# Editing a helical minibinder against a Mobiluncus tail terminator

A tyrosine sits in a loop of the Mobiluncus tail terminator, with a proline, a glutamine and isoleucines for neighbours. This loop, together with nearby strands and a helix, forms the site for a 64-residue minibinder of two helices. No measured data enter this account: every structure and outcome is predicted.

Target: MGVFPDVVQMMVERISQLPDEPLVVKALPVDWREQLPVVHVTPGGGTQGFLERVTRINVDVYAAYPPAEGSESAEVLAERIHEFLVPGVGFSSCFETMEGFADEVECDPIPTTIPYQIDDVALVSATYHVTTRQQ

Starting binder: SQYTPEELKKIQELNAQMKEYMELLAKADELSPEEVDEIVEAHERAKSELIQFVREVQARRAAQ

Predicted starting complex, target first:
């Protein structure tokens, strides 16, 4: 009998597969503003079906505002993460990491700029719905 | 602004809380590890509340 994977860990591993990957964390370190851009990955609940579990995963992207020349804004990085996790029509969103296999990823709500007023930081948040089975 | 004055007040209140927490964390070397953890957690709760509030506002606009 298999187990459901740790989806937060799985998403950290998946996002860390990006080229030129940002710092990806489950918990913000105290000095996170000195390590921008940072991607914060947290659980947001889920549902259990007969054979599948759909887990909601929040992906919060912090980046310098304004971005340094040649650097990505929070919005651009969040969209790059979105395209990587949820490719367009004709591509499967399934993926595998050391933690486990995901059958499908959907995004709702899509990347949204948050009126976060901490100096020199922009925040963009999205929620991904990750479908897994016991494995 | 896409926000009403009432909505802006809520956004400003949550940001004010987070700014206070970030000022405390600027002096983290003067705090115990337990105090640092509590402040980080408080910042994260305020941030999550702000994100949820923005999502609720967007849902209200879409329904109108």
């Amino acid at each position: 009998m298999g187990v459901f994977p740790d989806v937060v860990q799985m998403m950290v591993e998946r996002i860390s597969q990006l080229p030129d990957e940002p710092l990806v964390v489950k918990a913000l370190p105290v000095d996170w503003r000195e390590q921008l851009p940072v991607v914060h990955v947290t659980p947001g609940g889920g549902t259990q079906g007969f054979l599948e579990r759909v887990t909601r995963i929040n992906v919060d992207v912090y980046a310098a505002y304004p971005p340094a020349e040649g650097s990505e804004s929070a919005e651009v990085l969040a969209e790059r993460i979105h395209e990587f996790l949820v490719p367009g029509v004709g591509f499967s969103s399934c993926f595998e990491t050391m933690e486990g296999f995901a059958d499908e990823v959907e995004c709702d709500p899509i990347p949204t700029t948050i009126p976060y007023q901490i100096d020199d930081v922009a925040l963009v948040s999205a929620t991904y719905h990750v479908t897994t089975r016991q494995q | 602004s896409q926000y009403t004055p009432e909505e802006l007040k809520k956004i400003q209140e949550l940001n004010a809380q987070m700014k206070e927490y970030m000022e405390l964390l600027a002096k983290a070397d003067e705090l115990s590890p337990e105090e640092v953890d509590e402040i980080v957690e408080a910042h994260e709760r305020a941030k999550s509340e702000l994100i949820q509030f923005v999502r609720e506002v967007q849902a209200r606009r879409a329904a109108q």

Initially, binder helix 1 runs along target Pro115 to Ile118 and reaches Trp32 and Arg33. Helix 2 crosses target Ile114 and the strands bearing His40, Asp60 and Ser125. Each step edits the binder in the best design so far and is compared with that design. Edits carry forward only where stated.

## Leu14 to Ile, Met18 to Ile, Glu23 to Asp, Glu44 to Asp

For predicted binding, these edits are harmful. The binder shifts, and Asp44 in helix 2 trades target His40 for Gly45, Arg56 and Asn58. In helix 1, position 18 loses target Tyr116 and Asn15 loosens its hold on the loop, which may outweigh the gains. Positions 14 and 23 make no lasting contact.

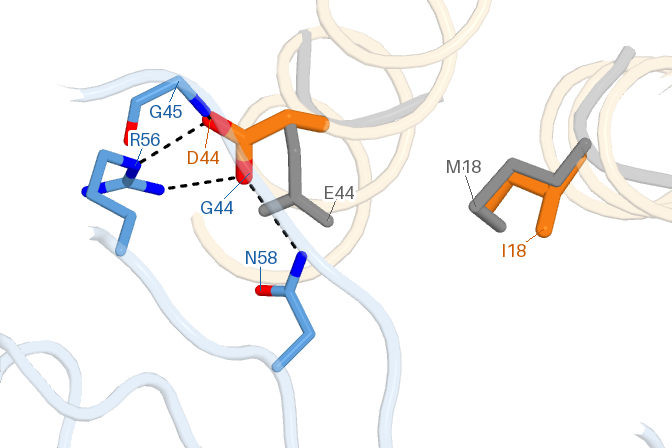
Glu44 to Asp and Met18 to Ile near target Gly45, Arg56 and Asn58, with old side chains gray, new ones orange and target residues blue. In every panel, a dashed line is a polar contact in that particular model; the text follows the consensus of the predictions, so the two can differ.

## Met18 to Asn, Lys19 to Asn, Glu44 to Gln, Gln58 to Glu

According to the structural model, this set greatly decreases binding. The short, polar asparagines give up packing on target Tyr116, Gln117 and Ile118, probably weakening the grip of helix 1. The binder again slides, taking Gln44 from target His40 to Arg56 and Asn58.

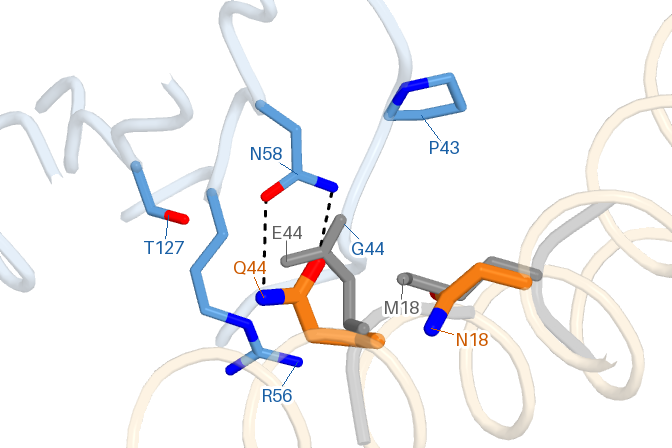
Glu44 to Gln and Met18 to Asn, with target Gly44, Arg56 and Asn58.

## Leu50 to Val, Arg55 to Met

These helix 2 edits may render the binder far less potent in predicted binding than the best design so far. No reliable placement emerges. Leu50 originally lies against target Ile114 and Pro115, and Arg55 against Pro109. Valine may be too short, but the edits cannot be separated.

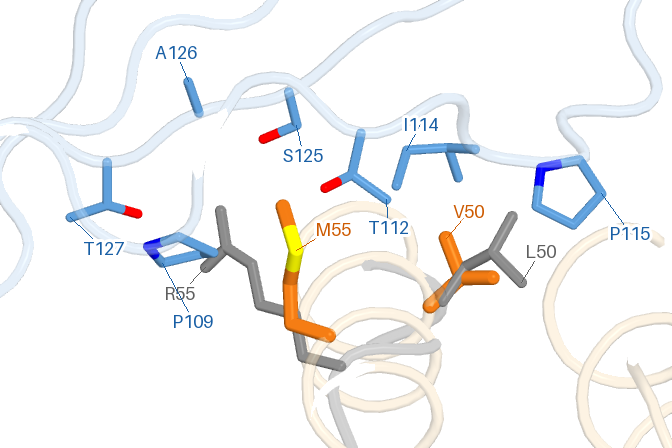
Leu50 to Val and Arg55 to Met, with target Pro109, Ile114 and Pro115.

## Glu44 to Pro, Arg55 to Gln

The binder changes at two places in helix 2. What follows for predicted binding is severe impairment. Pro44 loses the hydrogen bond to target His40, and proline tends to distort helices. Gln55 still meets target Pro109, but Leu50 leaves Pro115.

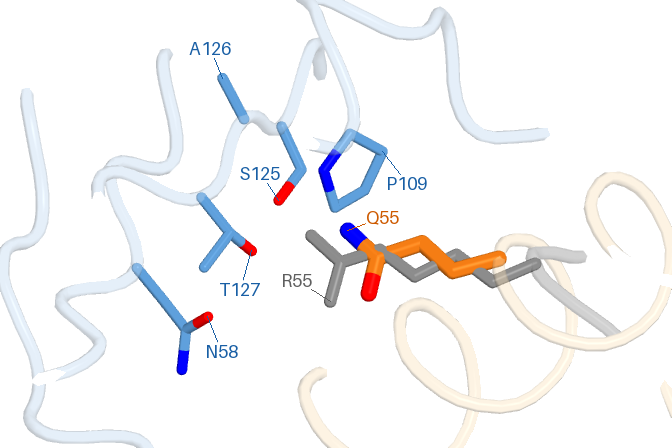
Arg55 to Gln beside target Pro109, Ser125 and Thr127.

## Glu44 to Tyr, Gln58 to Glu

For modelled binding, this pair is very harmful. The binder adopts a different position, with Tyr44 against target Arg56 and Thr127 instead of His40. Glu58 loses a marginal contact with target Thr112. Neither edit can be singled out.

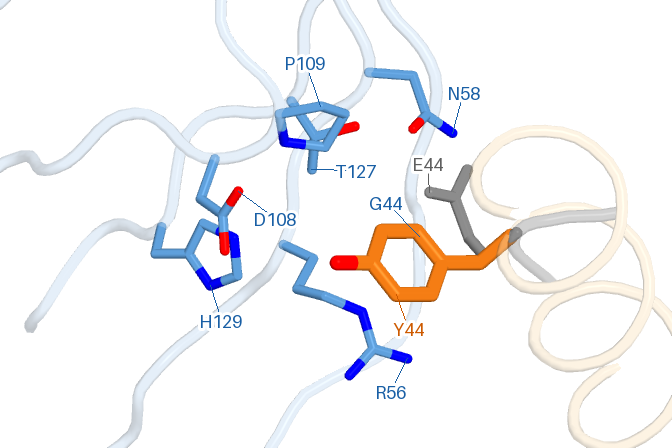
Glu44 to Tyr near target Arg56 and Thr127.

## Asn15 to Arg, Glu44 to Gly

According to the model, these edits sharply decrease binding. Asn15 in helix 1 hydrogen-bonds to the backbone of target Pro115 and Gln117, whereas the longer arginine bonds to that of Tyr116 and Gln117. Glycine abandons target His40 and may destabilize helix 2. A new salt bridge from Lys19 to target Asp119 evidently does not compensate.

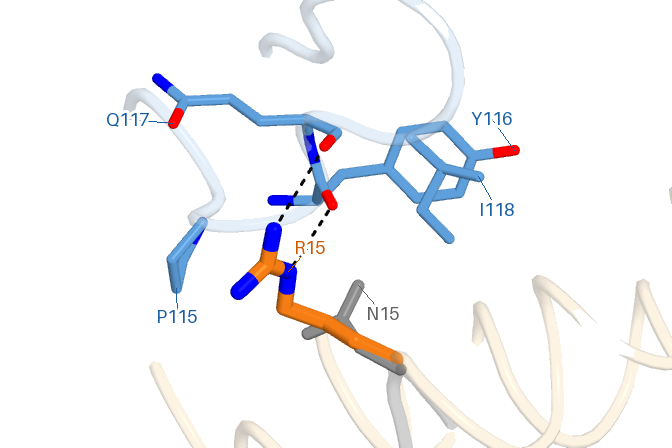
Asn15 to Arg beside target Pro115, Tyr116 and Gln117.

## Tyr3 to Arg, Met18 to Gln, Met22 to Leu, Arg55 to Tyr

This combination may leave the binder much less potent in predicted binding. Its position becomes uncertain, so the cause is unclear. The edits disturb several supports at once: Met18 on target Tyr116, Met22 on Trp32, Arg33 and Ile118, and Arg55 on Pro109.

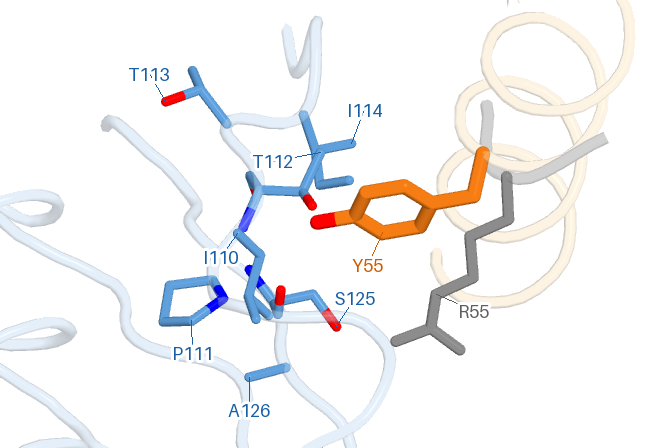
Arg55 to Tyr near target Thr112, Ile114 and Ser125.

## Ser1 to Asn, Met22 to Gln, Glu23 to Lys, Lys47 to Phe

The binder takes these four edits. What follows is a large loss of predicted binding. It relocates, with Gln22 and Phe47 both near target Arg133. Gone are Met22's packing around target Trp32 and Lys47's bonds to His40, Asp60 and Tyr62. Polar glutamine may suit the Trp32 patch poorly.

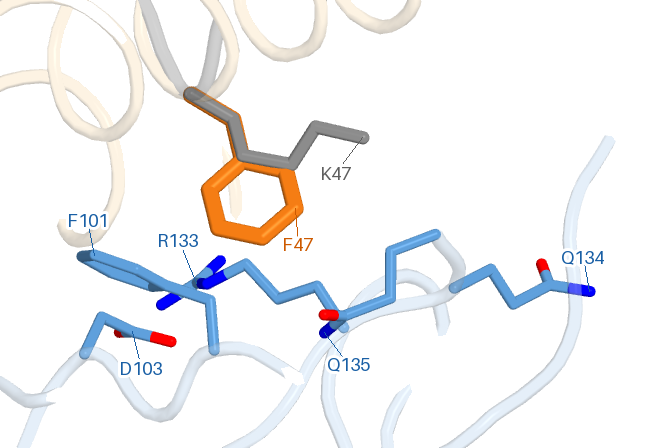
Lys47 to Phe near target Phe101, Arg133 and Gln135.

## Lys19 to Leu, Ile51 to Leu

For predicted binding, these edits are strongly harmful. The model finds no dependable arrangement. Lys19 had rested on target Gln117 and Ile118, and Ile51 on Ile114 and Ser125. Leucine matches isoleucine in size but branches differently, which could spoil a close fit.

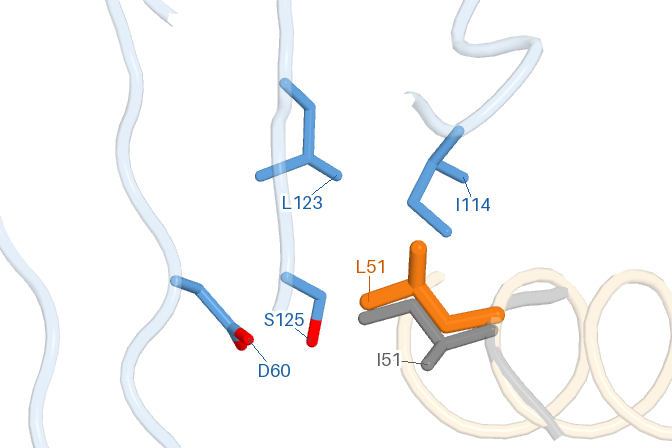
Ile51 to Leu near target Ile114, Leu123 and Ser125.

## Met18 to Ile, Met22 to Leu

According to the structural model, these helix 1 edits increase binding. Ile18 keeps target Tyr116 and adds Ile118, while Leu22 retains Trp32, Arg33 and Ile118. Branched side chains, less flexible than methionine, plausibly fit this hydrophobic patch better. His43 also gains target Trp32, though Lys47 loses its bond to Tyr62.

Each edit appeared earlier in a losing set, so a group's result need not describe its members. Both carry forward into the best design so far.

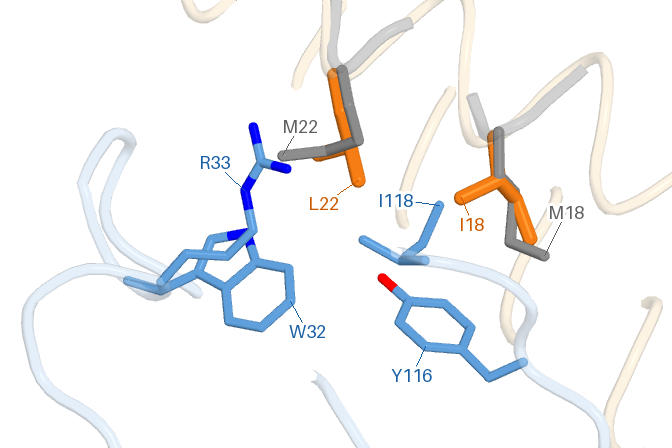
Met18 to Ile and Met22 to Leu, with target Trp32, Arg33, Tyr116 and Ile118.

## Leu25 to Tyr, Val36 to Thr, Glu44 to Gln, Gln58 to Ile

These edits may make the binder less potent in predicted binding. Tyr25 in helix 1 gains packing on target Val30 and Trp32, and Gln44 swaps a bond to the target Leu28 backbone for one to His40. Positions 36 and 58 stay peripheral. The contacts do not explain the decline.

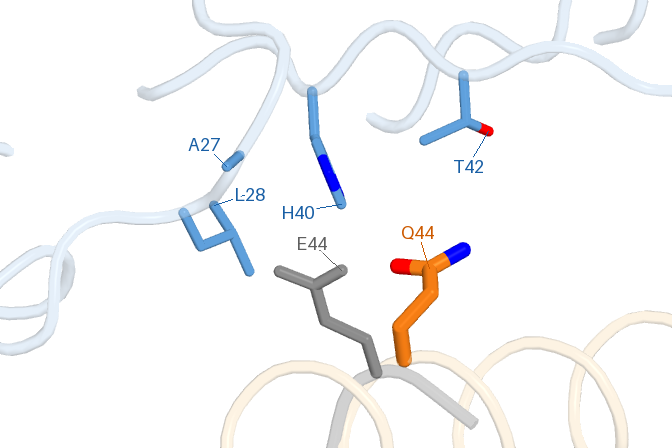
Glu44 to Gln near target Leu28, His40 and Thr42.

## Ile11 to Lys, Leu50 to Val

Each helix receives an edit. What follows for predicted binding is major impairment, with no trustworthy placement. Ile11 had covered target Pro115, and Leu50 had covered Ile114 and Tyr116. Adding charge and trimming a side chain probably both suit this nonpolar surface poorly.

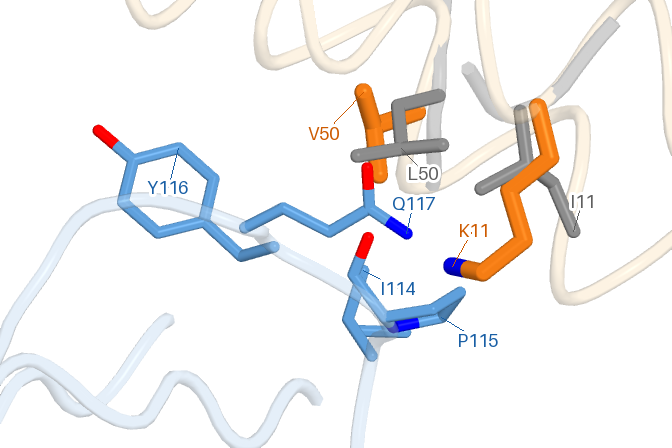
Ile11 to Lys and Leu50 to Val, with target Ile114, Pro115 and Tyr116.

## Leu50 to Trp, Arg55 to Ser

For computed binding, this pair is very damaging. The binder cannot be placed with confidence. Tryptophan may crowd target Ile114 and Tyr116. Serine is probably too short to replace Arg55, which in the best design so far hydrogen-bonds to target Thr112 and the Ser125 backbone.

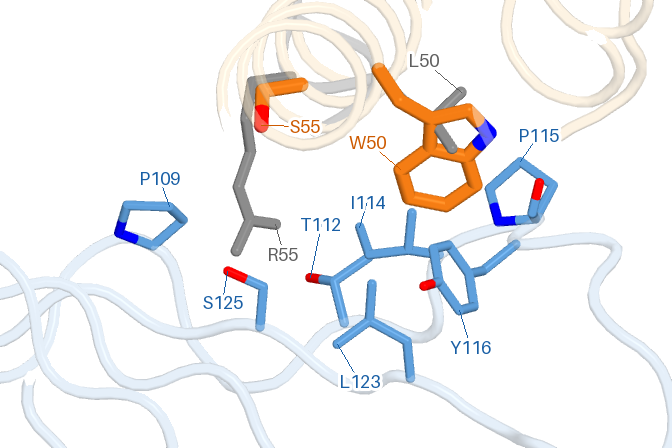
Leu50 to Trp and Arg55 to Ser, with target Thr112, Ile114, Tyr116 and Ser125.

## Tyr3 to Gln, Gln12 to His, Lys19 to Arg, Ile51 to Leu

According to the model, this set greatly reduces binding. No convincing complex forms. Tyr3, near the binder's N-terminus, had packed on target Pro115, and Lys19 had bonded to the Gln117 backbone. As before, Leu51 accompanies an edit at 19, so either could be responsible.

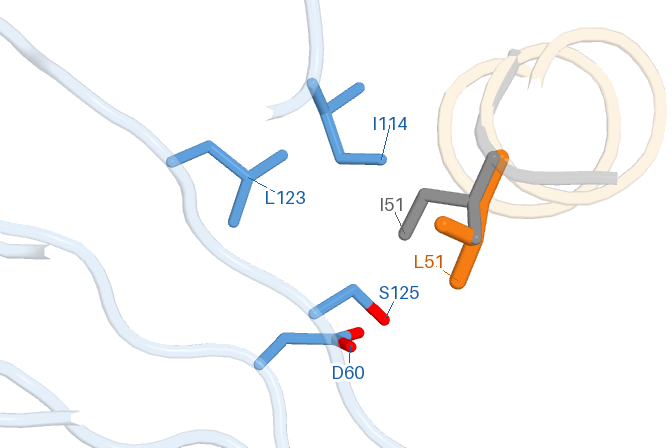
Ile51 to Leu beside target Asp60, Ile114 and Ser125.

## Asn15 to His, Arg55 to Ser

These edits may render the binder far less potent in predicted binding. Placement is again unreliable. Both replace residues that hydrogen-bond to the target backbone, and histidine's ring may not reproduce the geometry of asparagine's small amide at Pro115 and Gln117.

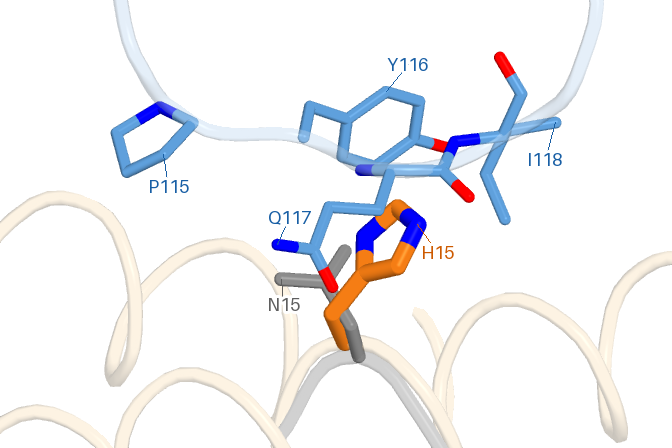
Asn15 to His near target Pro115, Tyr116 and Gln117.

## Leu22 to Val, Leu50 to Phe

Two leucines are replaced. What follows is a steep fall in predicted binding. The shorter Val22 no longer reaches target Trp32. Phe50 adds target Pro115, but Lys19 loses Gln117 and His43 loses its bond to Tyr116, suggesting a poorer seat on the loop.

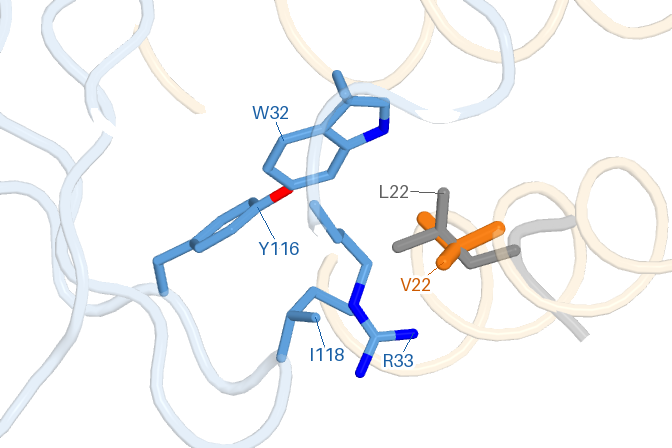
Leu22 to Val with target Trp32, Arg33 and Ile118.

## Ala26 to Glu, Val40 to Gln, Glu44 to Phe, Lys47 to Val

For predicted binding, these edits are beneficial. Glu26 in helix 1 forms a salt bridge with target Arg33. In helix 2, Gln40 bonds to the target Leu28 backbone, as Glu44 did before, and Phe44 lies on His40 and Thr42. Val47 surrenders lysine's bonds to target His40 and Asp60, which may have been worth little given the cost of stripping water from a charge. No edit can claim sole credit, and all four carry forward.

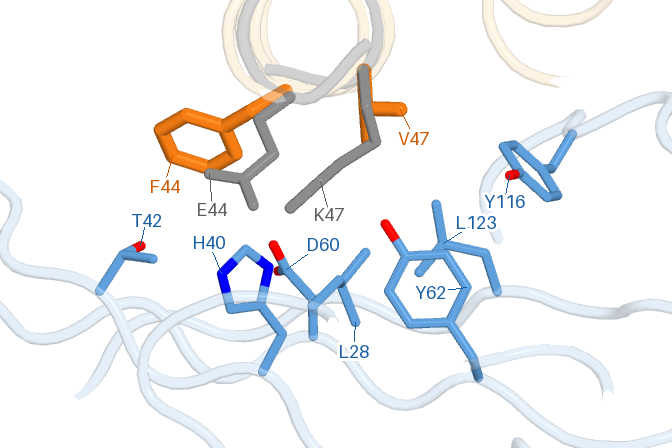
Glu44 to Phe and Lys47 to Val, with target His40, Thr42, Asp60 and Tyr62.

## Glu26 to Ala, Glu38 to Arg, Phe44 to Glu, Phe53 to Leu

According to the structural model, these edits leave binding roughly unaffected. The salt bridge to target Arg33 disappears, and position 44 keeps His40 but loses Thr42. Positions 38 and 53 stay off the interface. Glu26 and Phe44 thus appear dispensable, although new contacts, such as Val47 on target Tyr116, may compensate. The edits are not kept.

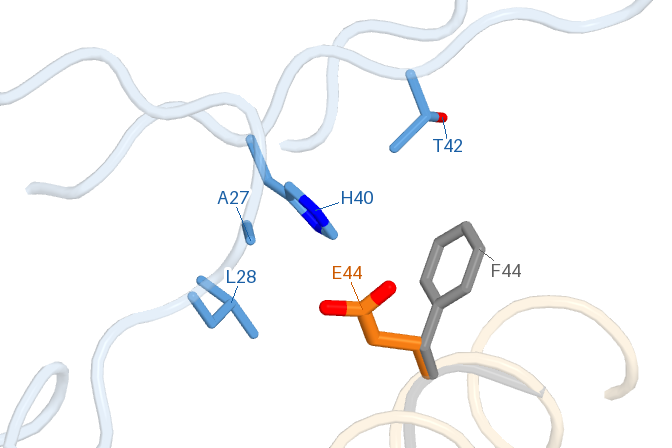
Phe44 to Glu beside target His40 and Thr42.

## Tyr3 to Ile, Glu26 to Tyr, Phe44 to Tyr, Ile51 to Gln

This set may make the binder less potent in predicted binding. Tyr26, Tyr44 and Gln51 hydrogen-bond to target Arg33, Thr42 and Asp60, respectively. However, the Arg33 salt bridge goes, Leu50 leaves target Tyr116, and Arg55 loses its bond to Ser125. A polar amide against target Ile114 may also be costly. The edits are dropped.

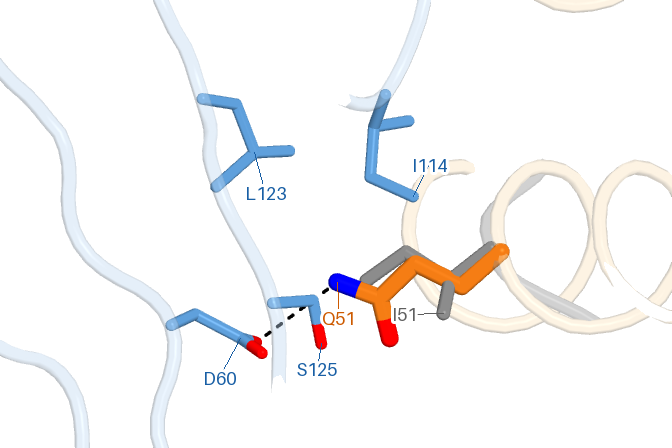
Ile51 to Gln near target Asp60, Ile114 and Ser125.

## The resulting design

The best design overall carries Ile18, Leu22, Glu26, Gln40, Phe44 and Val47. Its predicted binding is far better than the start's, and its interface is modelled with confidence.

Final binder: SQYTPEELKKIQELNAQIKEYLELLEKADELSPEEVDEIQEAHFRAVSELIQFVREVQARRAAQ

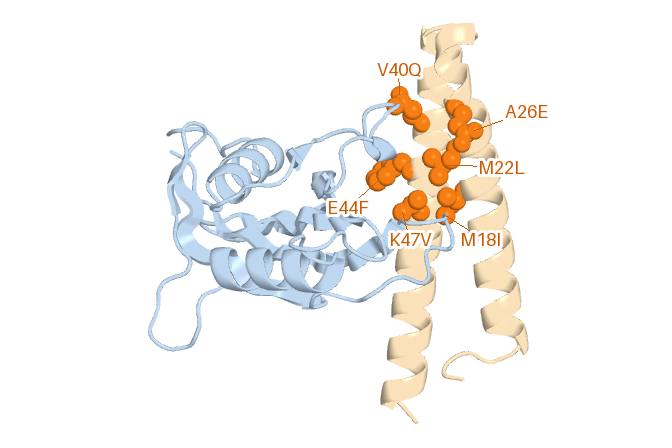
The final complex, with the target pale blue, the binder pale orange and side chains that differ from the start as orange spheres.

## What the target wants

The predictions favor medium-sized aliphatic side chains around the target loop from Ile114 to Ile118, supplied by binder Ile11, Ile18, Leu50, Ile51 and Val54, with Leu22 extending to target Trp32. They also favor keeping the polar anchors: Asn15 on the loop backbone, His43 on target Tyr116, and Arg55 by target Pro109, Ser125 and Thr127.

The rim appears more tolerant. Gln40 and Val47 feature in both leading designs, while position 26 accepts glutamate or alanine, and 44 phenylalanine or glutamate.

The predictions argue against resizing Leu50, shortening Leu22, replacing Asn15, Lys19, Ile51 or Arg55, and putting proline or glycine at 44, although each was tried only alongside other edits. In these models, extra contacts seldom pay when the hold on the tyrosine's loop slips.